User: The target is a DUF1670 domain-containing protein from Methanomicrobia.

Target sequence: MERTQLFYRAVKSNIPPGVKTDEMSFKTVKLTIFSEDDVEDAKKSQKELLKNRIVRLTNEALEQGTLLTQADLSILLNASIKTIGRHIKQLLEEDIIVPTRGNRMDIGPGTSHKAKIVELYLKGYEFTDIKRNTRHSSESIARYLKEFARVAALHKEGYSLGQIRRITEHSERLVKEYLGLYERYKNAEDCKQRLGEILSRYSREKNLGVERARAKGVT

Starting minibinder: MSKKEFAEALKKFLKEFRKQAKKIFKKNSKKKKKSYTDQYRAFIRAIRIFNRLFKKFIRKFLK

Structure prediction before any mutation:
């Protein structure tokens, strides 16, 4: 699967709206400007292509501890701010998570697209329903489930939050979100089977003994 | 378009982008002090080149 990532400077997510920003308020993040899925979306329509790229970029930025503005998206996607704003409004009306600096508080604390995707899976939604509800590809959904399983498995083995962050290289926010989901659903009768399936399937692929012991600088 | 032709076109598009981006960052690396503005401008220029090449790729191979 071919994809292209570019660096971009975005405002850190912990900087409140309306506060003056300086150079120290920014962080360089790596954004997937192109994915092969974009080709398939473009075949459907330019509108669908733009919407799905907005969803991907905004959620990638939040995962890295930053928030994009509509002006950032205008630059990244070569579309007018008016067009970006209209599509974001439509996406929000569809209940799609589109975190921007202007709407971060409306989305609510601690919710990312990855956490939402994992939660839908644990609740028994099929991949086709998750794709429709989140506008993420099956490949991305599978990747996020694997990431969740890895975090949850390390937690079950007694690793601390800091150790999990270093081993997985995920943000503190994402690890906390995944652990919150694990704690919420580990005893939920309707979700235990799916949780068990995803833990055994994806964590076994990581060769939990040797590969985790070899994670650099973690012990 | 065939799967092979698409894959070759995609590789050519990405190779051309990588070539032009390398020029941008080579010029920026010659500055002794890279300010926030210089780095930001280099990122923006690379993004604009990508979008230009991507638009041409889409128009040529996806009607």

Expert: All structures and binding outcomes here come from computation, not measurement.

User: How does the binder mutation Ile44→Val fare?

Expert: It comes out behind the starting design in the prediction. Ile44, on the binder's second helix, rests against target Tyr8 and Ile75, while the valine candidate has no reliable placement. Losing one carbon probably leaves that hydrophobic patch underfilled.

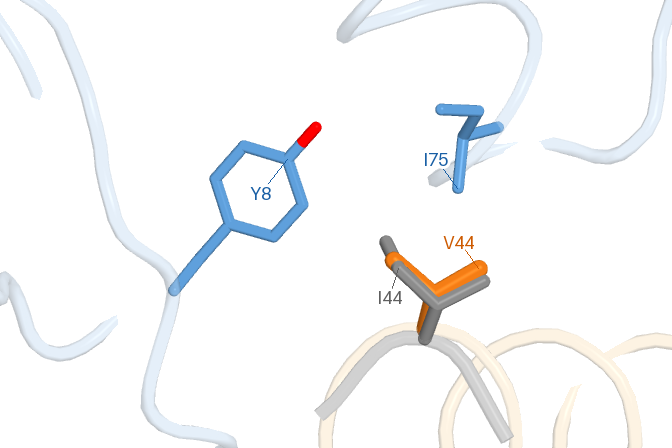
Ile44→Val beside target Tyr8 and Ile75, with the old side chain gray, the new one orange and target residues blue. Throughout, dashed lines are the polar contacts of just the one model drawn; the description keeps to bonds found in a majority of the models.

User: What about Tyr36→Thr, Tyr40→Leu, Phe50→Ile and Phe54→Tyr together?

Expert: The prediction puts this candidate behind, with its position uncertain. All four mutations alter the second helix, where Tyr36 meets target Arg9 and Glu23, Tyr40 grazes Tyr8 and Ile75, and both phenylalanines touch target Phe34. Losing three aromatic rings may cost packing, but no mutation is isolated.

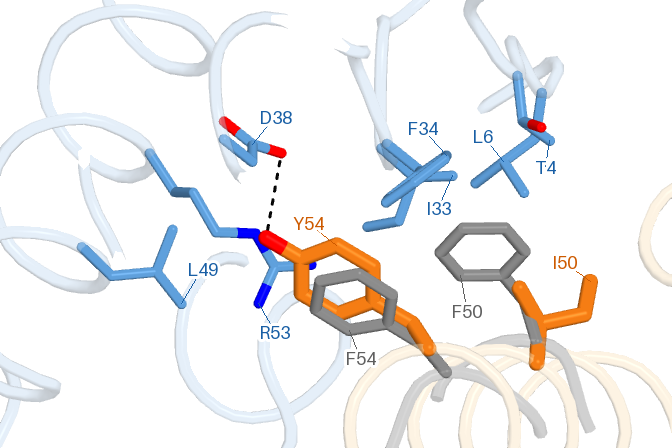
Phe54→Tyr and Phe50→Ile near target Ile33, Phe34 and Leu49.

User: And Lys55→Phe?

Expert: It comes out about level, so the starting design remains the incumbent. Lys55 has no lasting target contact, and phenylalanine only brushes target Gln46, Arg53, Leu77 and Asn78, apparently burying too little to help.

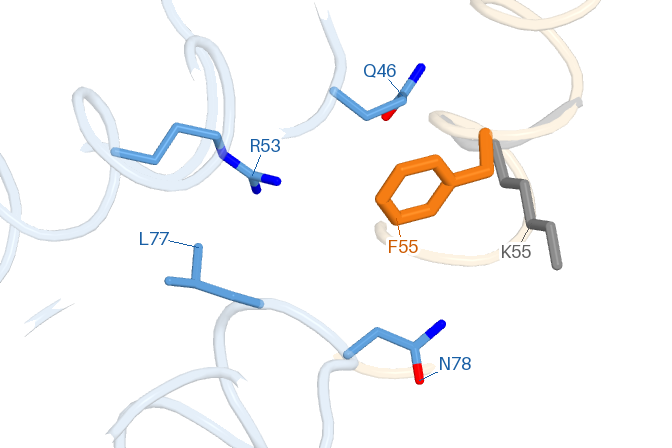
Lys55→Phe near target Gln46, Arg53, Leu77 and Asn78.

User: Suppose Ile44→Val is paired with Phe50→Leu?

Expert: The pair falls behind in the prediction. Binder Phe50 normally covers target Thr4, Ile33 and Phe34, and this candidate cannot be placed with confidence. Since Ile44→Val trails by itself, leucine's effect is unclear.

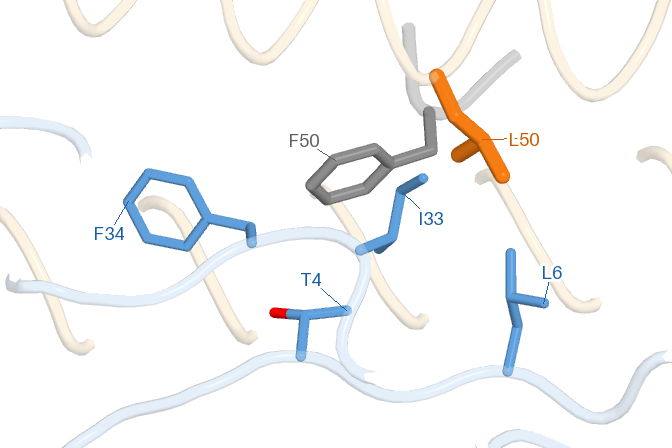
Phe50→Leu beside target Thr4, Leu6, Ile33 and Phe34.

User: What happens with Ile47→Met and Asn51→Ile?

Expert: They come out far behind, with no dependable predicted arrangement. Binder Ile47 nestles among target Leu6, Tyr8, Ile75 and Leu76, and Asn51 hydrogen-bonds to the Leu76 backbone. Methionine changes the shape and isoleucine's side chain cannot make that bond, so either could contribute.

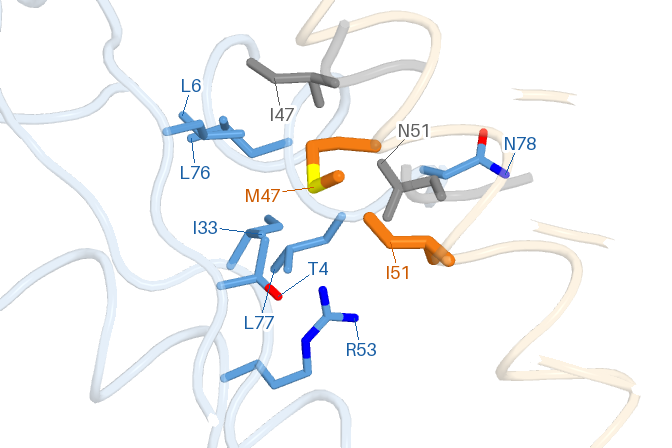
Ile47→Met and Asn51→Ile near target Leu6, Leu76 and Asn78.

User: How about Tyr40→His, Asn51→Pro and Phe57→Leu?

Expert: This candidate also lands far behind in the prediction, without a settled position. Binder Tyr40 and Phe57 touch the target only lightly, the latter at Val39. Proline is the likeliest cause, as it removes Asn51's hydrogen-bonding group and tends to kink helices, though it is not tried alone.

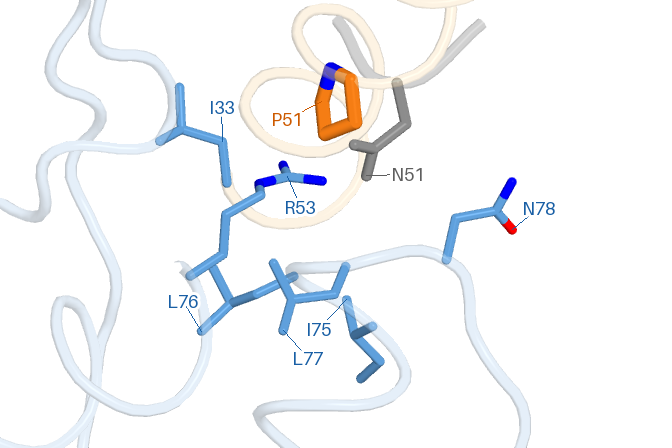
Asn51→Pro, laid onto the earlier design's pose, near target Ile75, Leu76 and Asn78.

User: And Phe17→Met, Phe43→Asp and Ile47→Phe?

Expert: The trio comes out behind, and its modelled placement is unreliable. Phe17, on the binder's first helix, lies against target Thr4 and Leu6, while Phe43 spans Phe7, Tyr8, Arg9 and Thr28. Aspartate would put charge on that largely nonpolar surface, and a ring at binder position 47 might crowd its neighbours.

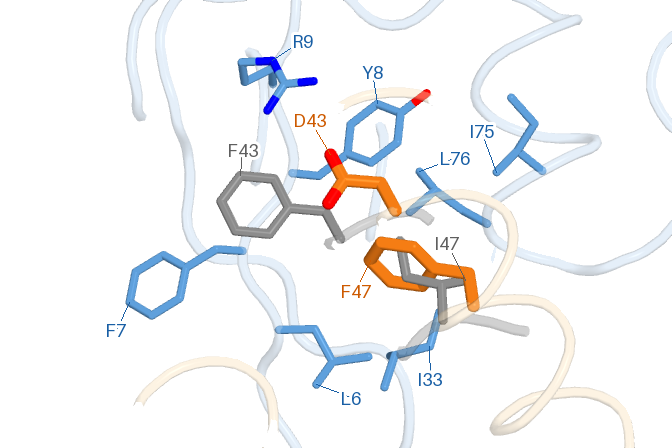
Ile47→Phe and Phe43→Asp near target Leu6, Phe7, Tyr8 and Arg9.

User: What do Leu14→Phe and Phe54→Val do?

Expert: They leave the candidate far behind in the prediction, with no clear docking position. Binder Leu14 skims target Glu2 and Thr4, and Phe54 sits against Phe34 and Leu49. Added bulk at the first site or a gap at the second could be responsible.

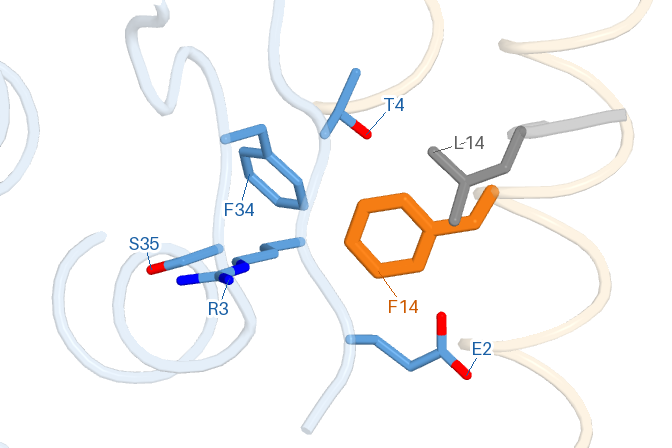
Leu14→Phe near target Glu2, Thr4 and Phe34.

User: Next, Leu10→Arg, Tyr36→Phe, Tyr40→Gly and Phe50→Tyr?

Expert: The prediction has these far behind, with no trustworthy fit. Binder Leu10 contacts target Glu2, Phe34 and Glu36. Arginine brings charge beside Phe34, Tyr50 adds a hydroxyl to a greasy site, and glycine can loosen a helix, but these effects cannot be separated from each other or from Tyr36's lost hydroxyl.

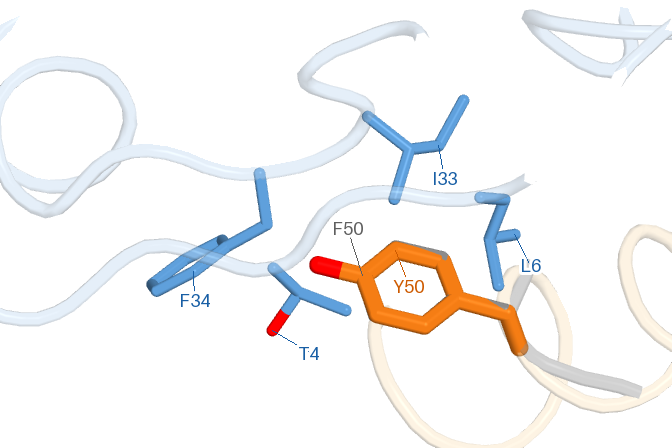
Phe50→Tyr, laid onto the earlier design's pose, near target Thr4, Leu6, Ile33 and Phe34.

User: What about Ile47→Leu alone?

Expert: It comes out far behind in the prediction. The fit among target Leu6, Tyr8, Ile75 and Leu76 gives way to an uncertain placement. Leucine matches isoleucine in size but branches farther from the backbone, suggesting that this site is sensitive to shape.

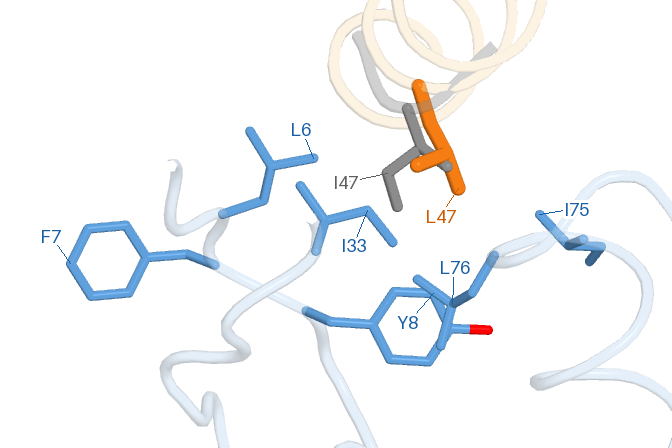
Ile47→Leu among target Leu6, Tyr8, Ile75 and Leu76.

User: And Ile58→Leu?

Expert: This candidate comes out ahead in the prediction and becomes the incumbent. Late in the second helix, Ile58 brushes target Ala42 and Gln46, whereas leucine brushes Ala42 and Leu49. Binder Phe54 also gains contact with target Arg53, so leucine may help the helix settle against the target.

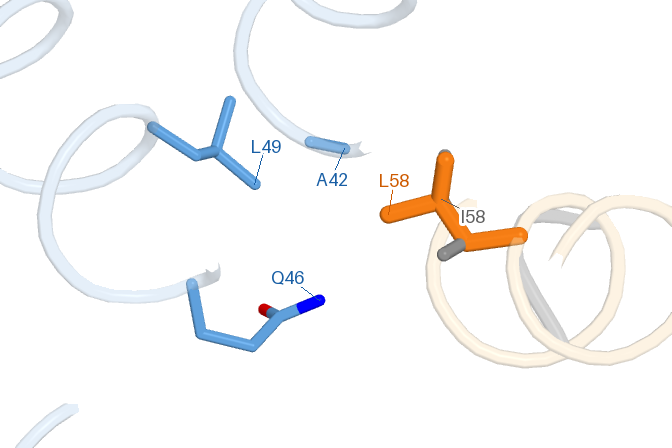
Ile58→Leu near target Ala42, Gln46 and Leu49.

User: From there, what about Tyr36→Phe, Ala46→Val and Leu58→Val?

Expert: The prediction places them far behind the incumbent, with no convincing pose. Binder Tyr36 loses its hydroxyl near target Arg9 and Glu23, position 46 grows beside target Leu6, and the beneficial Leu58 is gone. Two valines may also weaken the helix; the main cause is unresolved.

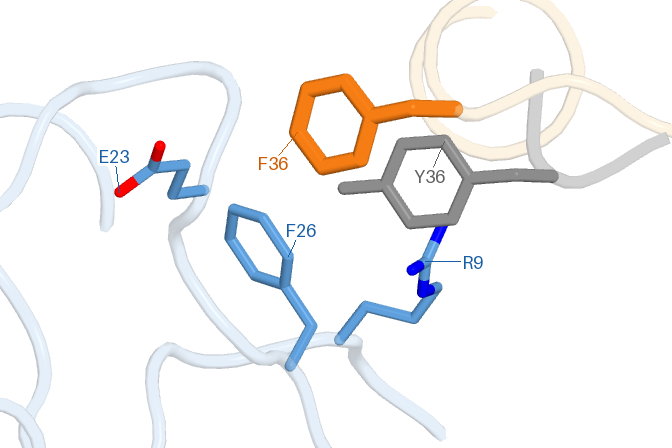
Tyr36→Phe beside target Arg9, Glu23 and Phe26.

User: How does Asn51→His do?

Expert: It comes out behind in the prediction. Histidine keeps the hydrogen bond to the target's Leu76 backbone and the Asn78 contact, and adds Leu77. However, binder Phe43 loses target Arg9, and Phe54 loses Arg53. The larger ring may nudge the helix out of place.

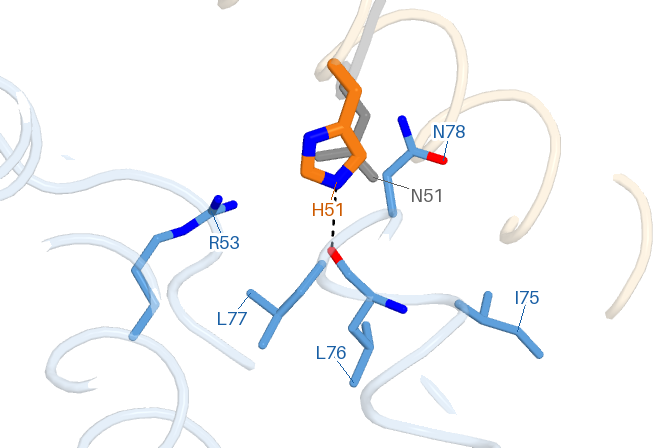
Asn51→His near target Leu76, Leu77 and Asn78.

User: And Leu10→Met with Thr37→Glu?

Expert: The pair moves ahead in the prediction, and both mutations carry forward. Met10 keeps the incumbent's contacts with target Phe34 and Glu36 and reaches Glu2, which Leu10 had also touched in the starting design. Neither residue at binder position 37 steadily contacts the target. Methionine's flexibility or glutamate's helix preference could explain the gain.

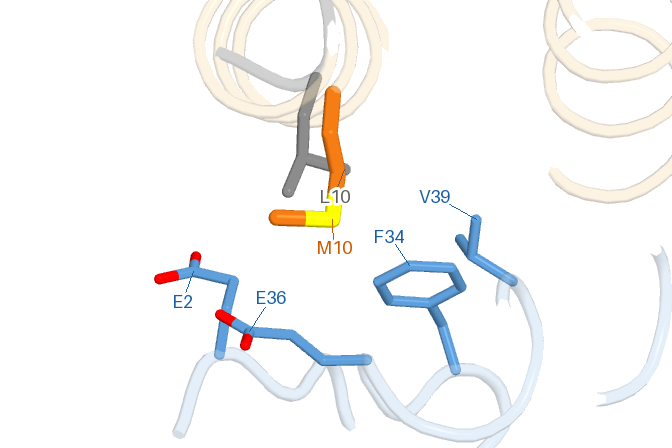
Leu10→Met near target Glu2, Phe34 and Glu36.

User: What of Phe13→Lys, Phe17→Asp, Phe43→Asp and Ala46→Gly?

Expert: Far behind is where the prediction puts them, with the binder's position unresolved. Three rings that cover target Phe34, Leu6 and Tyr8, respectively, become charged side chains, and glycine enters the second helix. Together they probably strip away hydrophobic packing and destabilize the fold.

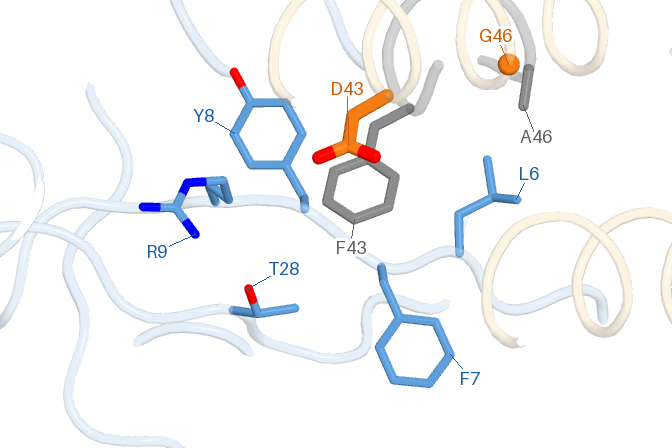
Phe43→Asp and Ala46→Gly near target Leu6, Phe7, Tyr8 and Arg9.

User: What about Ala7→Arg, Ser29→Glu and Tyr40→His?

Expert: This candidate comes out ahead in the prediction and takes over as incumbent. Binder Ala7 had no steady contact, but Arg7 forms a salt bridge with target Glu36. His40 touches target Tyr8, as tyrosine did, and position 29 stays off the interface. The charge pair is a plausible, though not isolated, source of the gain.

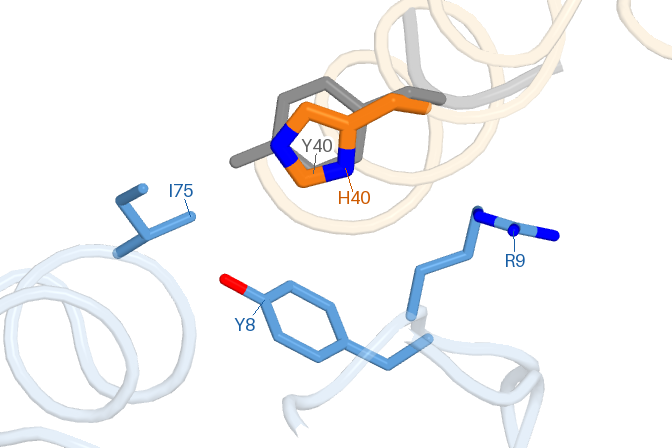
Tyr40→His near target Tyr8, Arg9 and Ile75.

User: And Ile47→Val, Arg48→Lys, Lys56→Gln and Phe61→Ile?

Expert: They come out ahead in the prediction, and all four are kept. Val47 holds target Leu6, Ile75 and Leu76 but releases Tyr8; unlike leucine, it preserves isoleucine's branching near the backbone, which may be why it fits. Ile61 keeps target Val39 but loses Lys43, and binder positions 48 and 56 make no steady contact.

Elsewhere, binder Leu14 settles against target Thr4, Arg18 hydrogen-bonds to the Arg3 backbone, His40 moves from Tyr8 to Arg9, and Tyr36 loses Phe26. This suggests a small repositioning that cannot be credited to one mutation.

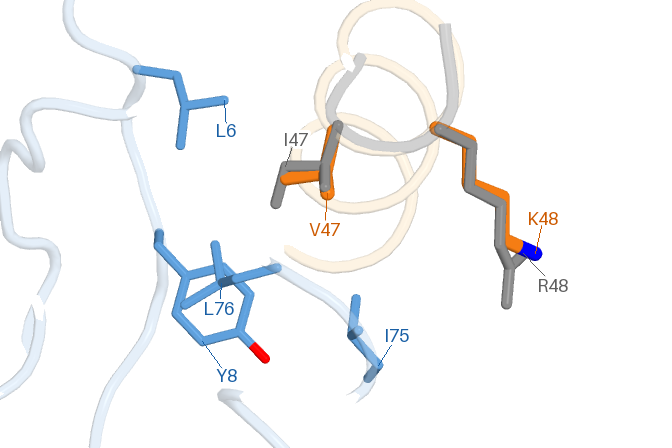
Ile47→Val and Arg48→Lys near target Leu6, Tyr8, Ile75 and Leu76.

User: Which design is best overall?

Expert: That last candidate, which comes out far ahead of the start and has a confidently predicted interface. It carries Ala7→Arg, Leu10→Met, Ser29→Glu, Thr37→Glu, Tyr40→His, Ile47→Val, Arg48→Lys, Lys56→Gln, Ile58→Leu and Phe61→Ile.

Final sequence: MSKKEFREAMKKFLKEFRKQAKKIFKKNEKKKKKSYEDQHRAFIRAVKIFNRLFKQFLRKILK

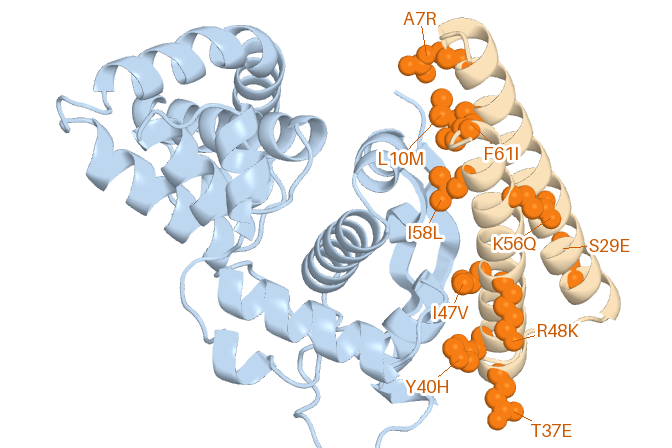
The final complex, with the target pale blue, the binder pale orange and side chains that differ from the start as orange spheres.

User: What does this target want from a binder?

Expert: The predictions favor two helices presenting a closely fitted hydrophobic face. On the binder, that means isoleucine at 44 against target Tyr8 and Ile75, valine or isoleucine at 47 against Leu6, Ile75 and Leu76, and leucine at 58. Binder phenylalanines 13, 17, 43, 50 and 54 cover the surface around target Leu6, Tyr8 and Phe34, and Met10 joins them at Phe34, though these positions are only ever changed in combination.

Among the binder's polar residues, the predictions favor compact Asn51 bonding to the target backbone at Ile75 and Leu76. The best design also has Arg7 paired with target Glu36, Arg18 reaching the Arg3 backbone, and Tyr36 beside Arg9 and Glu23.

They disfavor valine at binder position 44, leucine at 47 and histidine at 51, along with combinations that put charge on the hydrophobic face or proline or glycine in the second helix.